Designing a minibinder against Mu-like prophage protein gp16

The surface we are covering is a helix near the start of Mu-like prophage protein gp16, from Burkholderiales, together with the loops beside it. Our binder has 88 residues and meets this surface with two helices and their connecting loop. All structures and binding changes here are computed, reflecting how a structure prediction model rates each variant's interface, and none is measured.

Target: MSKLARDHRNTDLAKIHLAKKQLNMSDDDYRAMLWTQGRVHSAKDLDFAGRRAVMDYLTKTAGFKSAPAKPSSKPTARPKRPTPAPDALPLVRRIRAQLISLERKPDEYADGVAKQMLGTDAPQFFEWCHPRDLYKISQALGVEQQRKGAPQL

Starting binder: SEVDEAIEKFLEFLREVGEEFIREPSEGETKEEEIEDLRSIMEYMVRYFVGQLREAYPDDPELEEKIRRFRERADRIFEEFERRIRAQ

This is the structural model for those sequences.
């Protein structure tokens, strides 16, 4: 392994450790993430493609920032909600439509439904839920729509 | 202070990373290679954390002295793991 390649690997490993801490991941969630994203049980076993997949997951999905946030960076007018994964997008769109039907409840309402269903396992944003959990959130909103006489979807 | 508490928590975190690193030795690497790998990893983590401190507490008049002492303590943690790797 070249010195440059070793330095890149060690930088990636450092970022992965920092992300685990910053995101407050349990050891179980961390190991599940390593298996799901890189098919390894330890971060040291990740090859280049595996480290890239893990870093993409941590930055794009879990919200890890690999460098300190700059206070002078201009935020958007409001915080941006996460972009859902392609396989979750249809259910996320459905849930957003259901929230509008329920007297335009904010997207944070669906975060609360996820928290009620999943407890401490719930992600910060409902868009990060696995599609099977998104389906359950949509079902729960559907029951509420029916009880309140809101348009069914 | 908040800076002092953050430093203590991060130093404990550095120790946890070192302990995990020693528990999972790399196949086919020399002790010197493992030591330099851990050095590189910990140095990156230290730079990342120092950047966070400067961003979060720009008005602390003692910040740079706290950072200097933090770096010294982080170096001692790395040296402890270096000695343990050499003793394996």
């Amino acid at each position: 392994m070249s010195k440059l390649a070793r330095d890149h690997r060690n930088t990636d490993l450092a970022k992965i450790h920092l992300a685990k801490k910053q995101l407050n991941m349990s050891d179980d969630d961390y190991r599940a993430m390593l298996w799901t994203q890189g098919r390894v049980h330890s971060a040291k076993d990740l090859d280049f493609a595996g480290r890239r997949a893990v870093m993409d997951y941590l930055t794009k999905t879990a919200g890890f920032k690999s460098a300190p946030a700059k206070p002078s960076s201009k935020p958007t007018a409001r915080p941006k909600r996460p972009t859902p994964a392609p396989d979750a997008l249809p259910l996320v769109r459905r849930i957003r439509a259901q929230l509008i039907s329920l007297e335009r409840k904010p997207d944070e309402y669906a975060d609360g439904v996820a928290k009620q269903m999943l407890g401490t396992d719930a992600p910060q944003f409902f868009e990060w839920c696995h599609p099977r959990d998104l389906y359950k959130i949509s079902q729960a909103l559907g029951v509420e729509q029916q009880r309140k006489g809101a348009p069914q979807l | 202070s908040e800076v002092d508490e953050a430093i203590e928590k991060f130093l404990e975190f550095l120790r946890e990373v070192g302990e995990e690193f020693i528990r999972e030795p790399s196949e086919g690497e020399t002790k010197e290679e493992e030591i330099e790998d851990l050095r590189s990893i910990m140095e990156y983590m230290v730079r990342y954390f120092v950047g966070q401190l400067r961003e979060a507490y720009p008005d602390d008049p003692e910040l740079e002295e706290k950072i200097r002492r933090f770096r010294e303590r982080a170096d001692r943690i790395f040296e402890e793991f270096e000695r343990r790797i050499r003793a394996q």

At the outset, the binder's first helix lies against target His17, Leu18 and Lys21, and its loop reaches target Ser42 and Lys44. Its second helix runs from target Arg6 to the proline-rich loop around Pro68. We compare each mutant with the working design, the best so far.

Mutant 1. With F13Y, Y44R, M45S and Y48F, computed binding falls sharply. All four original side chains touch target Leu18, and binder Tyr48 also hydrogen-bonds to target Gln22 and the Lys65 backbone. The mutant cannot be placed reliably, so we can only infer that a more polar core and the missing Tyr48 hydroxyl are costly.

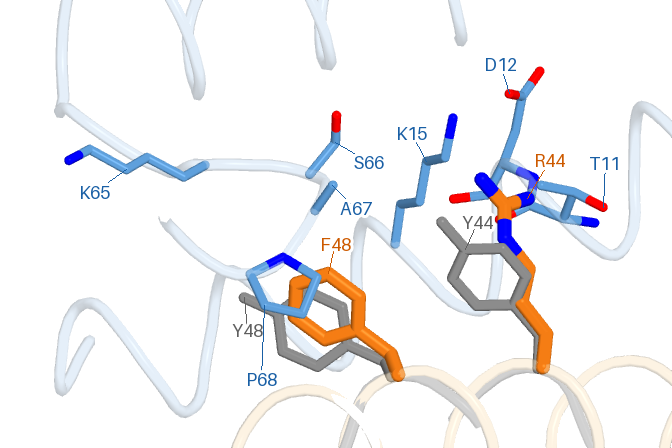
Y48F and Y44R laid onto the earlier pose near target Thr11, Lys15 and Pro68, with old side chains gray, new ones orange and target residues blue. These views use one predicted model apiece and draw its polar contacts as dashes; the text counts only contacts that most of the models share.

Mutant 2. E24Y, D37E, S40T and I41Q are expected to hurt badly. Originally, binder Asp37 forms salt bridges with target Arg6 and Arg9, while binder Ser40 and Ile41 flank target Asn10. No dependable pose emerges. Perhaps this patch needs a close fit, though binder Glu24's hydrogen bond to target Ser42 is also at stake.

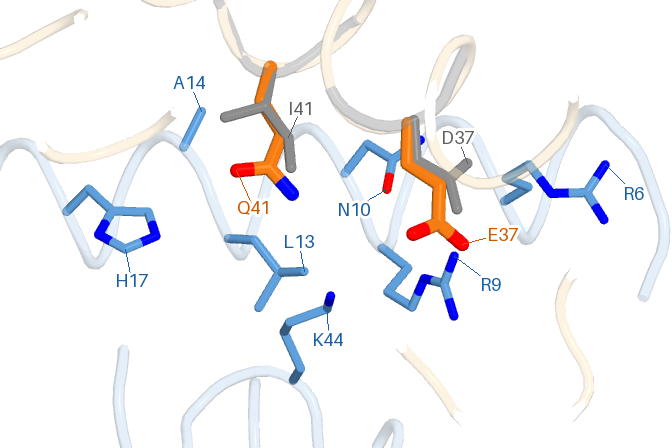
D37E and I41Q laid onto the earlier pose near target Arg6, Arg9 and Asn10.

Mutant 3. E5R, F49E and Q52E leave computed binding about level. Binder positions 5 and 49 make no lasting contact before or after. Binder Glu52 trades a contact with target Pro68 for a salt bridge to Lys65, while binder Glu29 loses its bridge to target Arg9. We keep the starting design.

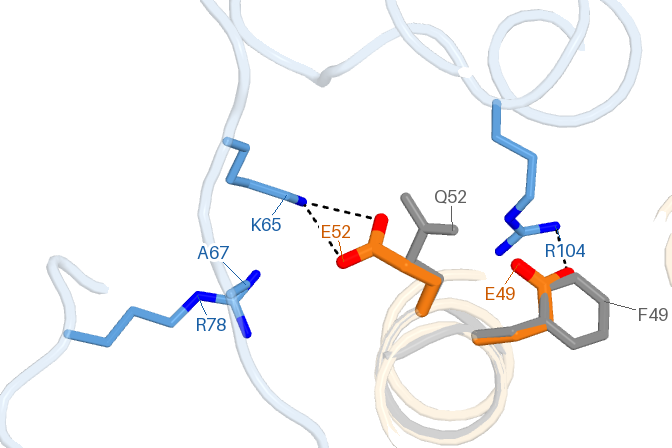
Q52E and F49E near target Lys65 and Ala67, with the old binder overlaid.

Mutant 4. Computed binding goes down with F10M, Y44F and Q52N. Binder Phe44 keeps the tyrosine's neighbours, but Met10 only grazes target Leu18, and Asn52 hardly reaches target Pro68. Looser packing is a plausible cause.

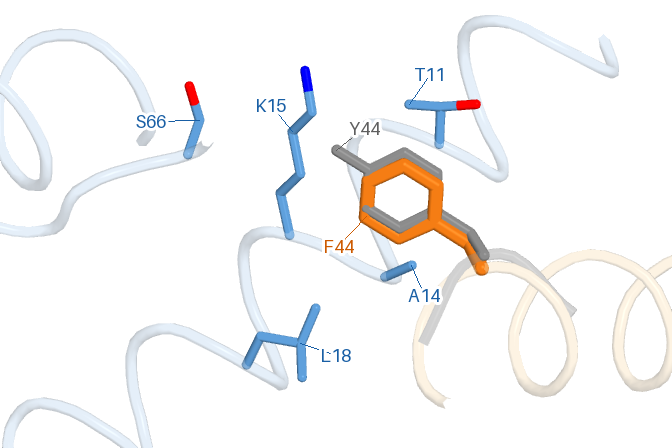
Y44F beside target Thr11, Ala14, Lys15 and Leu18.

Mutant 5. F21S, M45I and E55N make little difference to computed binding. Binder Ile45 still covers target Ala14 and Leu18, suggesting that another sizeable hydrophobic residue can serve here. Binder Ser21 hydrogen-bonds to target Lys44, where the ring used to rest, and Asn55 retains only Lys70 of its target loop partners. The working design stays.

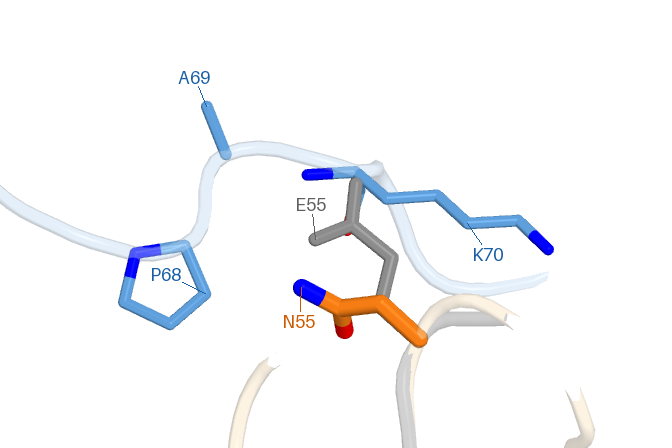
E55N near target Pro68, Ala69 and Lys70, with the old binder overlaid.

Mutant 6. For F10Y, E24L and Y48A, computed binding drops steeply, and the placement is uncertain. Alanine removes the binder ring that spans target Leu18, Phe64 and Pro68, and leucine cannot make binder Glu24's side-chain hydrogen bond. Either could contribute.

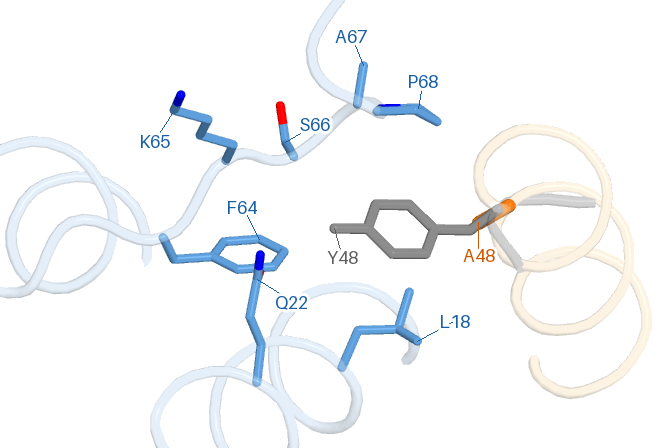
Y48A laid onto the earlier pose near target Leu18, Gln22 and Pro68.

Mutant 7. F10L, E24K, E33R and Y44H are expected to be roughly neutral. Binder His44 keeps only Ala14 of the tyrosine's target partners, and Arg33 sits near the like charge of target Arg6. Possibly in compensation, binder Lys24 pairs with target Asp45, and binder Phe49 meets target Leu18 and Lys21. Nothing is carried forward.

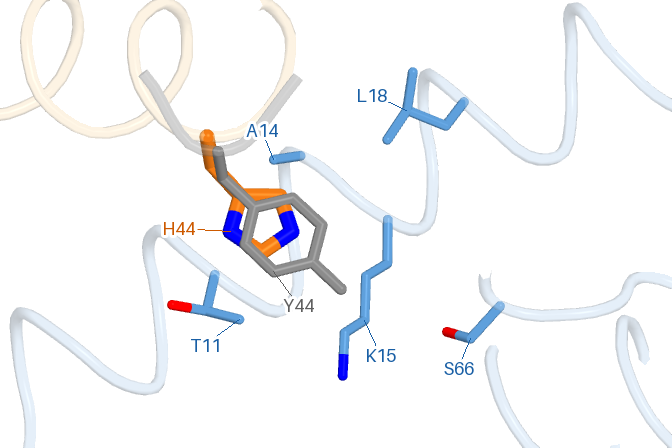
Y44H beside target Thr11, Ala14, Lys15 and Leu18.

Mutant 8. E24F, E29L, S40Y and Y44K send computed binding far down, with no trustworthy pose. The binder loop gives up acids that engaged target Ser42 and Arg9. Tyrosine may also crowd target Asn10, and the new lysine may be repelled by target Lys15.

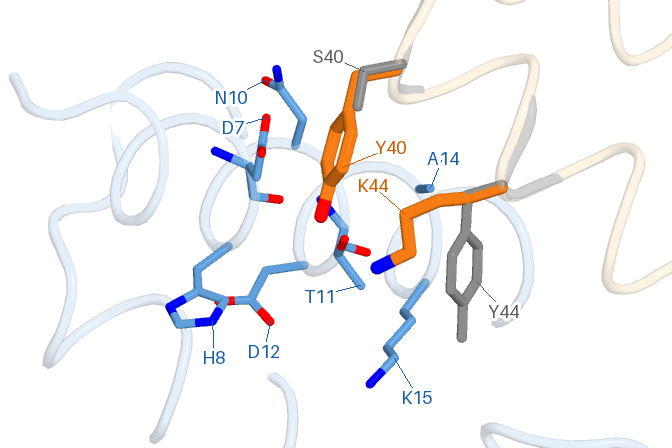
Y44K and S40Y laid onto the earlier pose near target Asn10, Thr11 and Lys15.

Mutant 9. We expect S40Q, Y48W and Q52L to hurt. Binder Gln40 adds hydrogen bonds to target Asp7 and Asn10, but Trp48 loses the tyrosine's bonds to target Gln22 and Lys65, and Leu52 scarcely meets target Pro68. A bigger ring apparently does not replace a well-placed hydroxyl.

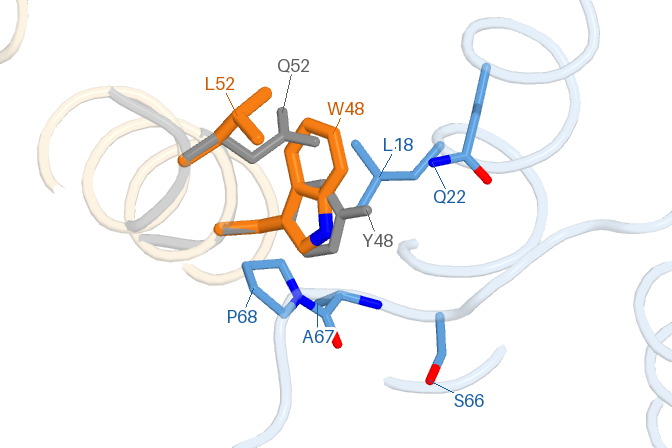
Y48W and Q52L near target Leu18, Gln22 and Pro68, with the old binder overlaid.

Mutant 10. F21Y, M45A and Y48L bring a large fall in computed binding. Binder Tyr21 still rests on target Lys44, but Ala45 only brushes target Ala14 and Leu18, and Leu48 keeps Leu18 alone. The binder shifts, probably because its core contacts have thinned.

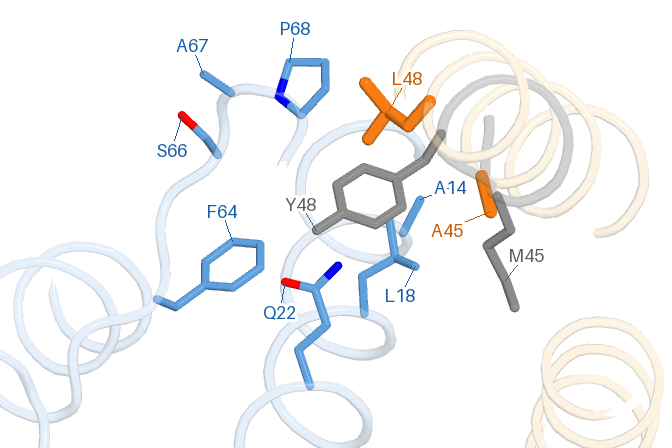
Y48L and M45A near target Ala14, Leu18 and Phe64.

Mutant 11. E20A, F21G, E29V and S40M are expected to hurt severely. The model cannot settle on a pose, so the cause is unclear. Glycine could loosen the binder's first helix beside target Lys44, and methionine could crowd target Asn10, where serine sat.

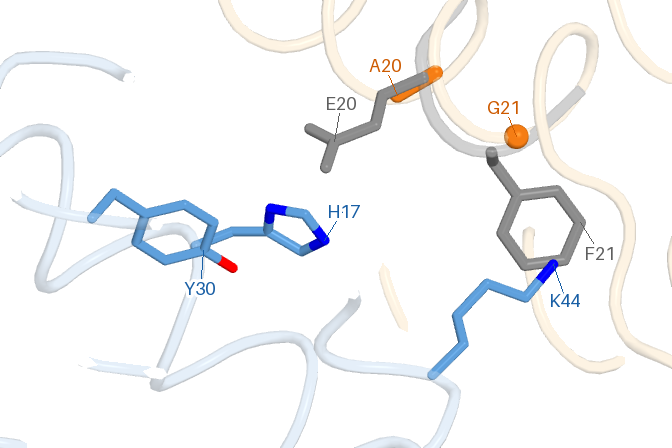
E20A and F21G laid onto the earlier pose near target His17, Tyr30 and Lys44.

Mutant 12. Computed binding declines with F21H, P25S, D37T and Y48T. Binder Thr37 still touches target Asn10 but has no charge to pair with Arg6 and Arg9. Binder Thr48 reaches target Leu18 but neither Gln22 nor the loop. Both losses plausibly count.

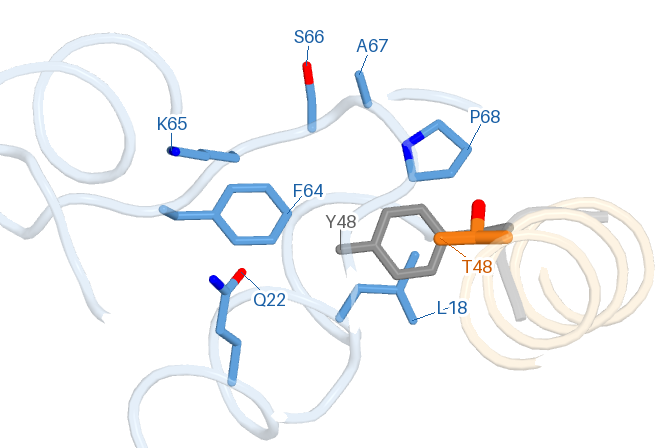
Y48T near target Leu18, Gln22 and Pro68.

Mutant 13. With E2F, F21S and S26R, computed binding goes up. Binder position 2, previously out of contact, now lays a ring against target Pro90, Leu91 and Arg94. Binder Phe49 and Glu55 also reach new target partners, including Leu153 and Arg104. This wider footprint probably outweighs binder Ser21 leaving target Lys44 and binder Arg26 approaching the positive target Arg6 and Arg9. All three substitutions enter the working design.

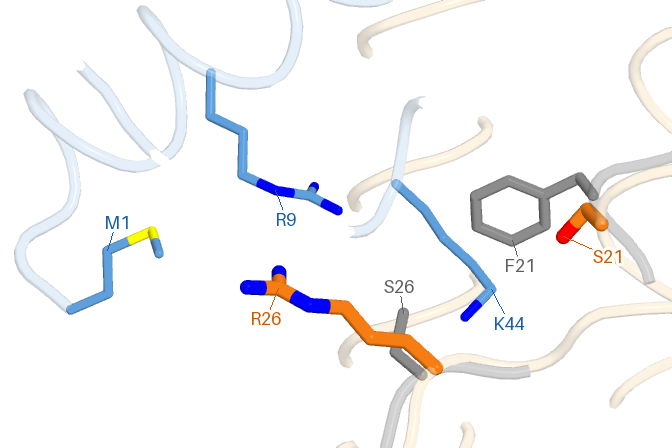
S26R and F21S near target Arg9 and Lys44, with the old binder overlaid.

Mutant 14. E29A, S40G, E55N and A56G lower computed binding sharply. Binder position 29 loses its salt bridge, now with target Arg6, while positions 55 and 56 release target Ile100, Arg104 and Ala97. The pose moves and binder Phe2 leaves its patch. The glycines may weaken the second helix.

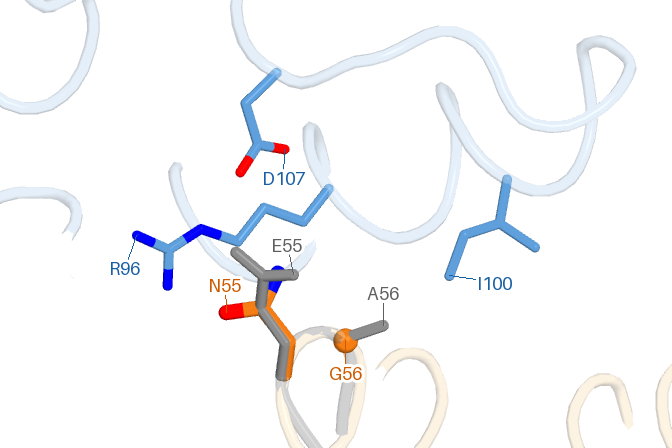
E55N and A56G near target Arg96 and Ile100, with the old binder overlaid.

Mutant 15. P25L, G51A, Q52E and E55N are expected to help. Binder Ala51 gains a contact with target Pro68, and alanine generally steadies a helix better than glycine. Binder Glu52 leaves target Gln22, Pro151 and Leu153 for Pro68 and the Ala69 backbone. Binder Asn55 touches target Ala69 and hydrogen-bonds to Arg104, while Leu25 makes no lasting contact. We carry all four forward, although E55N's mixed history shows how much context matters.

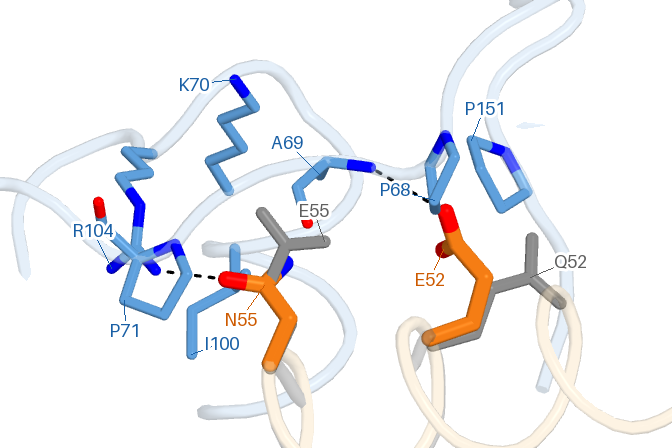
E55N and Q52E near target Pro68, Ala69 and Arg104.

Mutant 16. Under S40G, M42F and F49E, computed binding goes down. Binder Gly40 loses target Asn10, and position 42 stays out of contact. Binder Glu49 loses target Leu153, a partner absent when F49E appeared in mutant 3, which may help explain the different outcome.

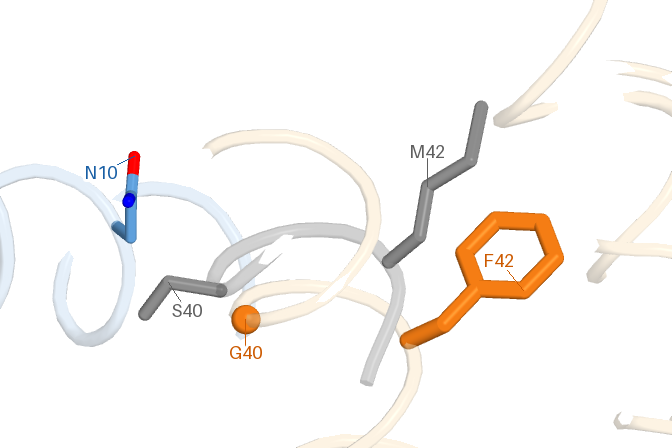
S40G and M42F, with target Asn10.

The best design overall is mutant 15, with computed binding far above the start. It carries E2F, F21S, P25L, S26R, G51A, Q52E and E55N.

Final binder: SFVDEAIEKFLEFLREVGEESIRELREGETKEEEIEDLRSIMEYMVRYFVAELRNAYPDDPELEEKIRRFRERADRIFEEFERRIRAQ

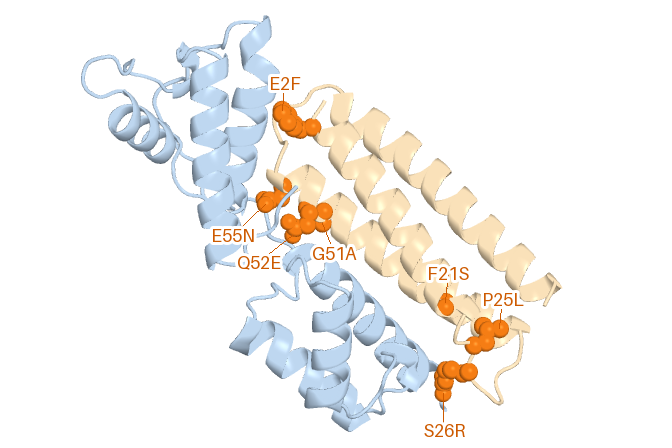
The final complex, with the target pale blue, the binder pale orange and side chains that differ from the start as orange spheres.

So what does this target want? Since substitutions always came in groups, each position's role is an inference. The predictions favor tyrosine at binder position 48, bridging target Leu18, Gln22 and the loop around Pro68; every mutant replacing it fares worse. Around the same target helix, they favor aromatic residues at binder positions 10, 13 and 44, and sizeable hydrophobic ones at 41 and 45. Toward the target's Arg6 end, they favor acidic Asp37 and Glu29 and a small Ser40 on the binder, with a polar residue at 24 near target Ser42 and Lys44.

The predicted gains come with a wider footprint: binder Phe2 on target Pro90 and Leu91, and binder Ala51, Glu52 and Asn55 along the Pro68 loop, with binder Phe49 retained against target Leu153. The predictions argue against small side chains at binder position 45, lysine or arginine at 44, hydrophobic replacements for the loop's acids, and new glycines in the helices.